Reshaping a minibinder for cytochrome c556

An arginine stands out on a largely acidic, mostly helical face of cytochrome c556 from Betaproteobacteria. It shares this site with glutamates, aspartates and asparagines, and with a small hydrophobic patch of leucine and valine. An 86-residue minibinder meets the site through its helices 1 and 4. All structures here are predicted, and each effect on binding reflects how a model rates the interface, with nothing measured.

Target sequence: MQLRPSALVLLLAALAGGPAAAHDHDAGSGSDQRQVIRLTPAEKHFLLSEMRGFVAITQKIVSAATANDMAAVAEAARVGGLKAHQKDFANPDSLVHGIRKKAPQAFFPLGRETHINFDRIAELATELKDRDVVLNTLADNLNNCIACHSAYRVEEAH

Starting binder sequence: MDFSYEARRMIKLLRFLARDNPELAREARELARESRGMDPVEGFREALALAFKLAEASTDPSNASVARYAIRSIRSFLRRAERAEA

Predicted complex (target, then binder):
């Protein structure tokens, strides 16, 4: 491997600088075959905040599971569960309802199943105290994430 | 590898999965009691048969997923336990 600091720096700068100069968001998405979900800025922010929340919950579950701390697994999983999000589903003014109307028919059931499975992880951690069962259930729940992120992408509506 | 421990762990999982099916719950309790006198290979074979019944009987996708995990796990343990006896 030849190390040329100037070439490496130039390559990184080109990658960082080139795409930023293009203001046409459709140019990058033209090769992306995923279905577009067009959301208001507020709806997009809400959805992406939920997605960051799932990453944080997943990290906490894995961290607690490696320590074999099933009580901590259950606590973390409940944060992502359906019961913890009942307020959003019951509130007619929640942004989730606007997202549901704009998203494809399969989108909302996948999200609901994801929340249900976090409650399942909490139940398994509490009742069985079995790290491998918990991690298998988490891996299965991540398949819902893969399904959505392989099928859909989000853009802002103006 | 403590195959007796792993067999007990699998049977505990099967009891949990069977909790809402009275007939399979009874089978799981009987297996748990009888497995104390079984060598691990026999215990895994009996557990595998019950795991298939639970997977077939499940109408809840989450329970079905855990039942399939049980099947995969028991098969792996059974293969390893059989090699250890050879």
């Amino acid at each position: 491997m030849q190390l040329r600091p100037s070439a490496l720096v130039l390559l990184l700068a080109a990658l960082a600088g080139g795409p930023a100069a293009a203001h046409d968001h459709d140019a990058g998405s033209g090769s992306d075959q995923r279905q577009v979900i067009r959301l208001t800025p507020a709806e997009k922010h809400f959805l992406l905040s939920e997605m960051r929340g799932f990453v944080a919950i997943t990290q906490k579950i894995v961290s607690a599971a490696t320590a074999n701390d099933m009580a901590a697994v259950a606590e973390a999983a409940r944060v992502g569960g359906l019961k913890a999000h009942q307020k959003d589903f019951a509130n007619p003014d929640s942004l989730v309802h606007g997202i549901r109307k704009k998203a494809p028919q399969a989108f909302f059931p996948l999200g609901r199943e994801t929340h249900i499975n976090f409650d399942r992880i909490a139940e398994l951690a509490t009742e069985l105290k079995d790290r491998d069962v918990v991690l298998n259930t988490l891996a299965d729940n991540l398949n819902n994430c893969i399904a959505c992120h392989s099928a859909y992408r989000v853009e802002e509506a103006h | 590898m403590d195959f007796s421990y792993e067999a007990r762990r699998m049977i505990k999982l099967l009891r949990f999965l069977a909790r809402d099916n009275p007939e399979l719950a009874r089978e799981a309790r009987e297996l748990a009691r009888e497995s104390r006198g079984m060598d691990p290979v026999e215990g895994f074979r009996e557990a595998l048969a019950l795991a298939f019944k639970l997977a077939e009987a499940s109408t809840d996708p989450s329970n079905a997923s855990v039942a399939r995990y049980a099947i995969r796990s028991i098969r792996s343990f059974l293969r390893r336990a059989e090699r250890a006896e050879a």

Every swap is made in the binder and judged against the working design, the best sequence up to that point.

What happens with N63D, when the binder's N63 on helix 4 already hydrogen-bonds to that arginine, the target's R120? Predicted affinity stays about level, and the swap is set aside. D63 forms a salt bridge with R120, and the binder's K12 gains a hydrogen bond to the backbone of target L128. An exposed charge pair may gain little over a hydrogen bond because water competes for both partners.

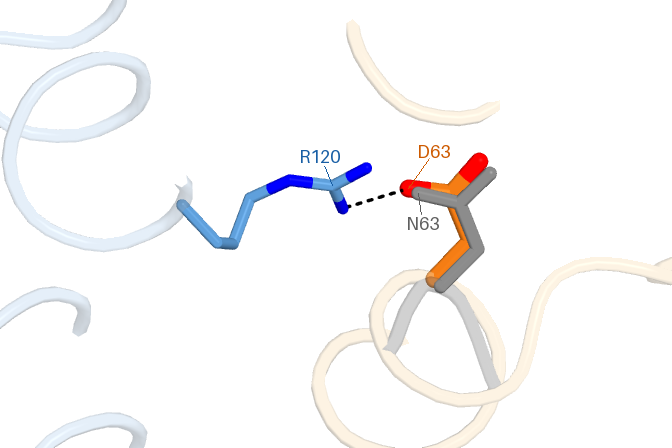
N63D beside target R120, with the old side chain in gray, the new one in orange and target residues in blue. Throughout, dashed lines are the polar contacts of just the one model drawn; some don't hold up in repeat predictions, and the text doesn't count them.

How about R9E together with Y69H? R9 on helix 1 forms salt bridges with the target's D130 and D132, while Y69 on helix 4 rests against its D132, V133 and N136. This design scores far below the working design. The model cannot place it reliably, so there are no new contacts to read. A glutamate facing aspartates would plausibly be repelled, but the smaller histidine could also be responsible.

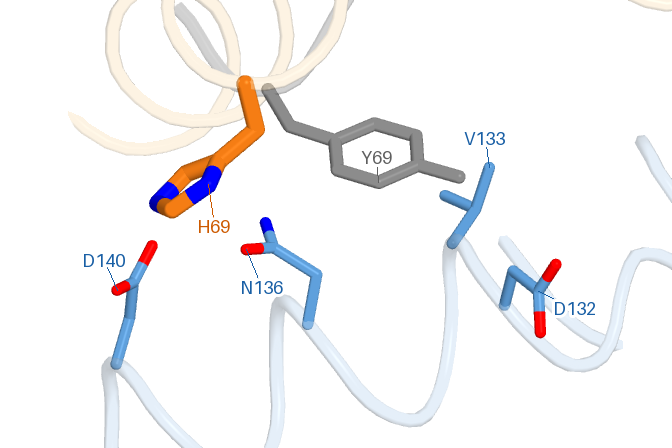
Y69H, laid onto the earlier design's pose, with target D132, V133, N136 and D140.

What if N63D, at the asparagine bonded to target R120, comes with S73A, at a helix 4 serine that has no lasting contact with the target? The calculation shows no real preference, and the starting sequence stays. A73 also finds no steady partner, D63 only grazes R120, and the binder's F16 and R19 lose their contacts with target E123. Those losses do not explain the level result.

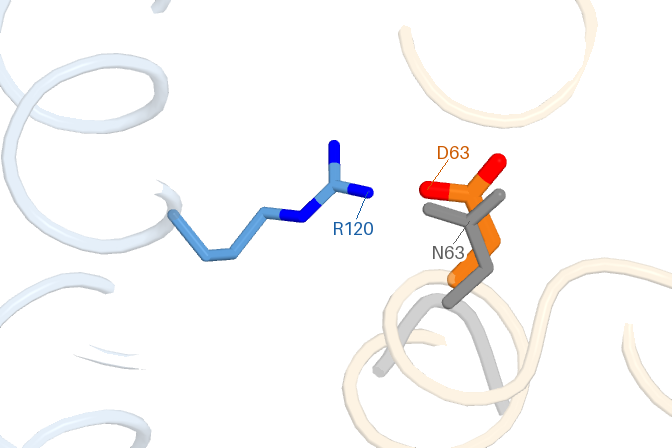
N63D with target R120.

And if N63D is paired with F16Y? Here N63 again starts out bonded to target R120, and F16 on helix 1 lies across the target's E123, L124, E127 and L128. The pair is predicted to stabilize the complex, and both swaps enter the working design. Y16 keeps the ring's packing and adds a hydrogen bond to E123. D63 pairs with R120, and binder K12 bonds to the backbone of L128. Since N63D alone makes little difference, the tyrosine probably supplies the gain, its hydroxyl suiting the acidic rim of a hydrophobic patch.

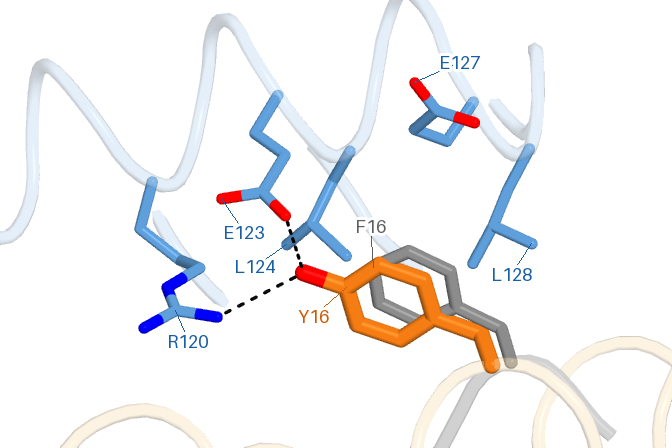
F16Y among target R120, E123, L124, E127 and L128.

What does V66L do on helix 4, where the valine only brushes the target's L124, V133 and T137? The modelled interaction gets stronger, and L66 is carried forward. The leucine settles against L124, although binder S62 stops leaning on target R120. Leucine reaches one carbon farther than valine, which likely lets it close a gap over the hydrophobic patch.

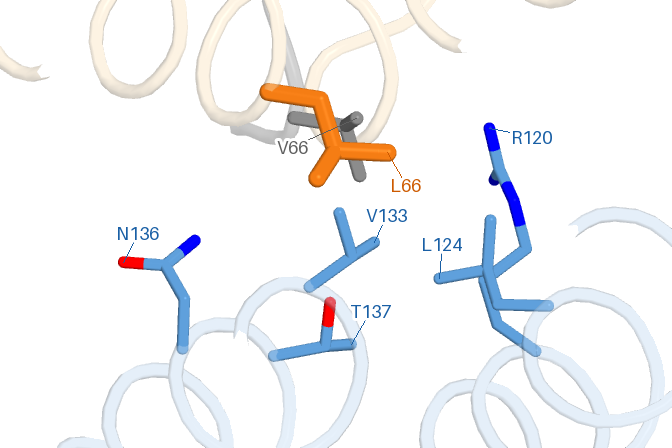
V66L with target R120, L124, V133, N136 and T137.

How does the binder fare with R9F and Y69N? In the working design, R9 pairs with the target's D130 and D132, and Y69 lies against its V133 and N136. The calculation strongly disfavors the combination and yields no trustworthy arrangement of the chains. Phenylalanine cannot form salt bridges, and asparagine offers much less surface than tyrosine. Either loss could account for the result.

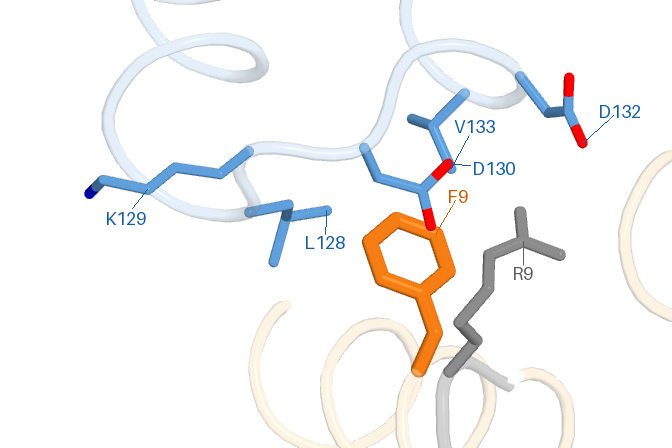
R9F, laid onto the earlier design's pose, with target L128, K129, D130, D132 and V133.

What follows from D63N with Y69F, given that D63 forms a salt bridge with target R120 and Y69 touches target V133 and N136? Predicted affinity falls, so neither swap is kept. N63 hardly reaches R120, while F69 still sits against the target's D132, V133 and N136. The charge at 63 may matter more in this setting than it does in the starting sequence, or the tyrosine's hydroxyl may help in a way the contacts do not show.

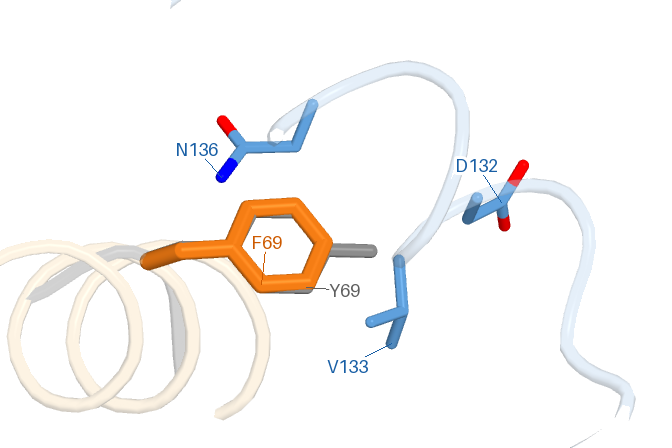
Y69F against target D132, V133 and N136.

What about Y69Q alone, which puts a flexible amide where the ring meets target V133 and N136? The modelled interaction gets much weaker, and the tyrosine stays. Q69 touches N136 and even hydrogen-bonds to it, but no longer covers V133. The likely lesson is that a broad side chain is worth more here than an added hydrogen bond.

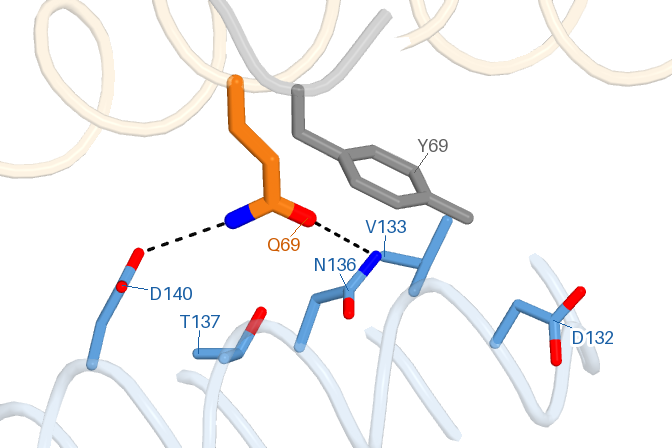
Y69Q with target D132, V133, N136, T137 and D140.

How do Y16K and R19Y play out on helix 1? Y16 now hydrogen-bonds to the target's R120 and E123 and lies over its E123, L124, E127 and L128, while binder R19 sits near the like charge of R120. Together the swaps are predicted to destabilize the complex severely, and the binder's placement becomes uncertain. Lysine might seem to suit the glutamates, and tyrosine at 19 removes a repulsion, but losing the ring at 16 may outweigh both. The effect of R19Y cannot be separated out.

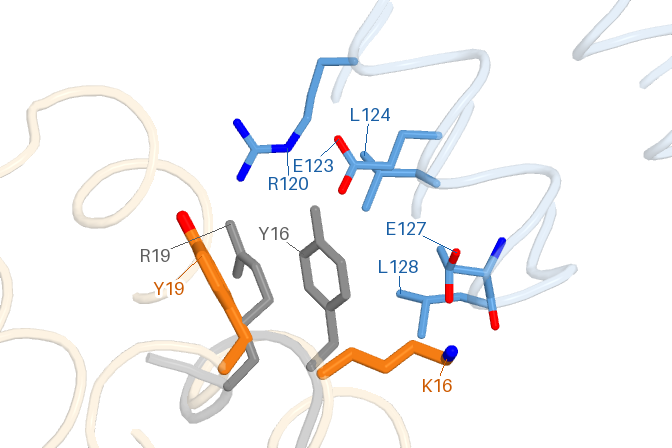
Y16K and R19Y, laid onto the earlier design's pose, with target R120, E123, L124, E127 and L128.

What if tyrosine and leucine trade places, through Y16L and L66Y? Y16 spans the target helix from R120 to L128, and L66 presses on target L124. Predicted affinity falls steeply, and no dependable bound structure emerges. Leucine at 16 lacks both ring and hydroxyl, and tyrosine at 66 may be too bulky, so either could be at fault even though the binder's composition is unchanged.

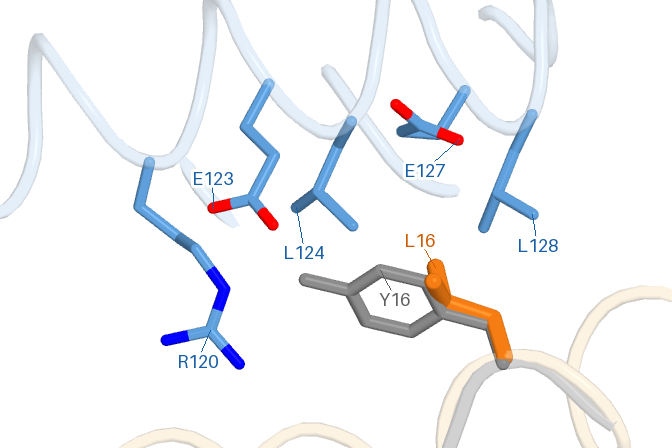
Y16L, laid onto the earlier design's pose, with target R120, E123, L124, E127 and L128.

Where do S62V and S65N lead? Both serines are on helix 4, with S62 hydrogen-bonded to target R120 and S65 to target D140. This design scores above the working design and replaces it. V62 gives up the hydrogen bond and rests against R120, while N65 lies against D140 and hydrogen-bonds to both it and target N136. Arginine's long side chain offers a surface for nonpolar contact, and asparagine reaches farther than serine, so either swap or both may contribute.

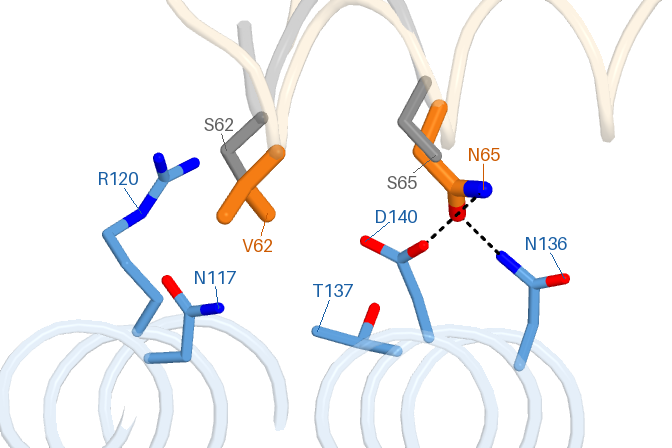
S65N and S62V with target N117, R120, N136, T137 and D140.

What comes of D60P and D63W, when D60 in a binder loop and D63 on helix 4 each form a salt bridge with target R120? The modelled interaction is essentially unchanged, and the aspartates remain. P60 and W63 both lie against R120, and W63 also reaches target L124. Elsewhere, binder R9 and V62 gain packing on target D130 and N117, respectively, and binder R19 is no longer near R120's charge. Hydrogen bonds from Y16 to R120 and from N65 to target N136 disappear. The gains seem roughly to repay the lost polar contacts.

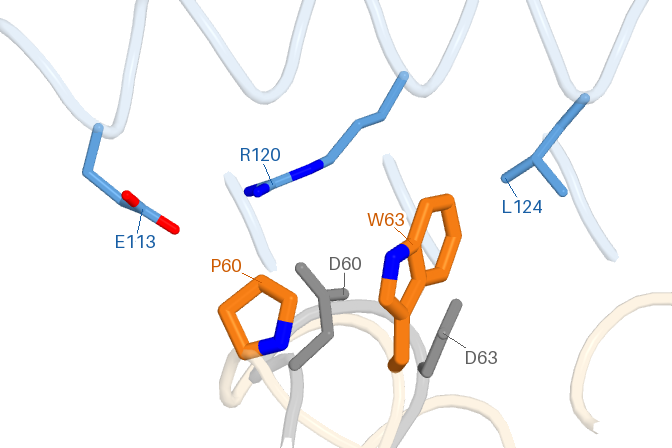
D63W and D60P with target E113, R120 and L124.

How does Y69R compare, now that the tyrosine rests on target N136, with the target's acidic D140 nearby? It is disfavored by the calculation and is left behind. R69 touches N136, hydrogen-bonds to it and forms a salt bridge with D140, but the binder's N65 loses its hydrogen bonds to those same residues. The arginine appears to take its neighbor's partners while only partly replacing the ring's surface.

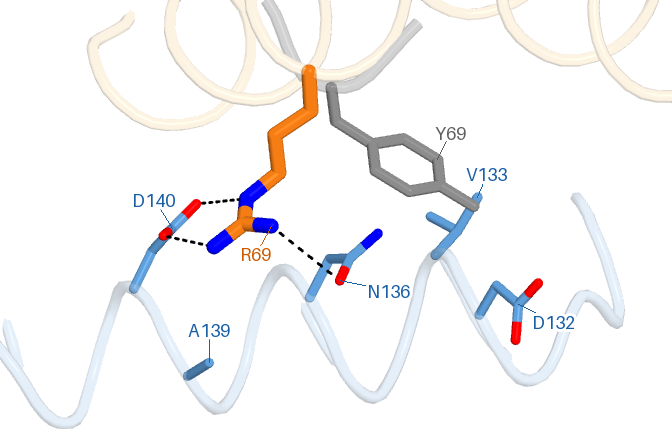
Y69R with target D132, V133, N136, A139 and D140.

What is the effect of K12R combined with Y69Q? K12 on helix 1 lies along target L128 and hydrogen-bonds to its backbone, and Y69 sits on target N136. The design scores far below the working design. R12 keeps the backbone bond but loses the packing, Q69 still touches N136, and binder N65 loses its hydrogen bonds to target N136 and D140. Given its earlier result alone, Y69Q could explain the drop, which leaves the effect of K12R uncertain.

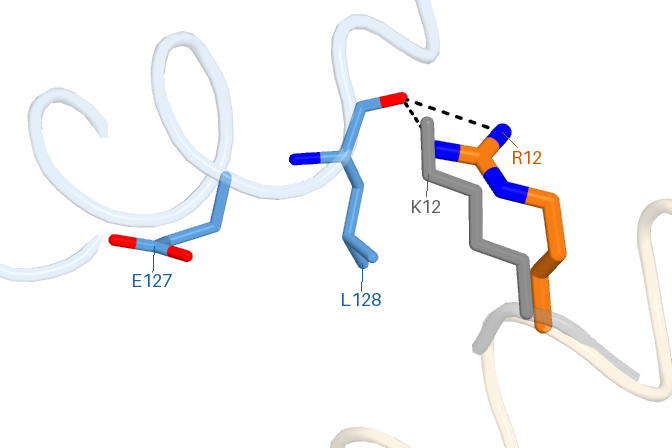
K12R beside target E127 and L128.

What does Y16V do on its own, at the tyrosine that bonds to the target's R120 and E123 and covers its E123, L124, E127 and L128? Predicted affinity falls sharply, and Y16 is retained. Valine reaches only L128. The binder also loses K12's bond to that residue's backbone, D60's salt bridge with R120 and N65's hydrogen bond to target D140. A short, branched side chain probably cannot span this surface, and the distant losses suggest that the ring helps seat the whole binder.

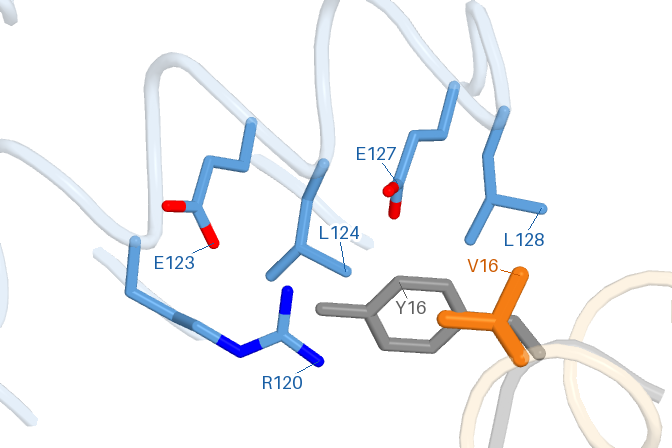
Y16V among target R120, E123, L124, E127 and L128.

The best design of the series carries F16Y, S62V, N63D, S65N and V66L. It scores far above the start, and its interface is predicted with confidence.

Its sequence is: MDFSYEARRMIKLLRYLARDNPELAREARELARESRGMDPVEGFREALALAFKLAEASTDPVDANLARYAIRSIRSFLRRAERAEA

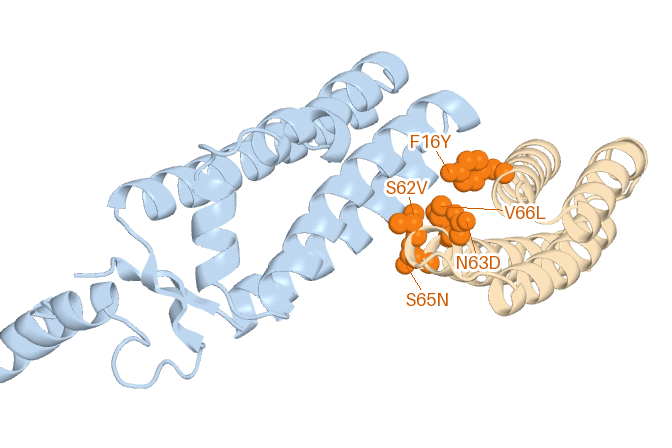
The whole final complex, with the target in pale blue, the binder in pale orange and the side chains that differ from the start as orange spheres.

So what does this target want from a binder? On helix 1, the predictions favor an aromatic ring at 16, preferably tyrosine, which covers the target's L124 and L128 while bonding to its R120 and E123. The favored design also keeps R9 against target D130 and D132, K12 along target L128 and L13 on target V133, though none of these is tested alone.

On helix 4, the predictions favor tyrosine at 69 against target N136, and leucine at 66 against target L124 and V133. Valine at 62 and asparagine at 65 are favored as a pair, the first meeting target R120 and the second target N136 and D140. Positions 60 and 63 look more tolerant, since acidic and nonpolar partners for R120 score alike.

The calculations argue against giving up the ring at 16 or 69, and they hint at caution over removing the positive charge at 9. They do not reliably reward an added hydrogen bond or salt bridge, particularly one that costs broad packing or takes a neighbor's partner.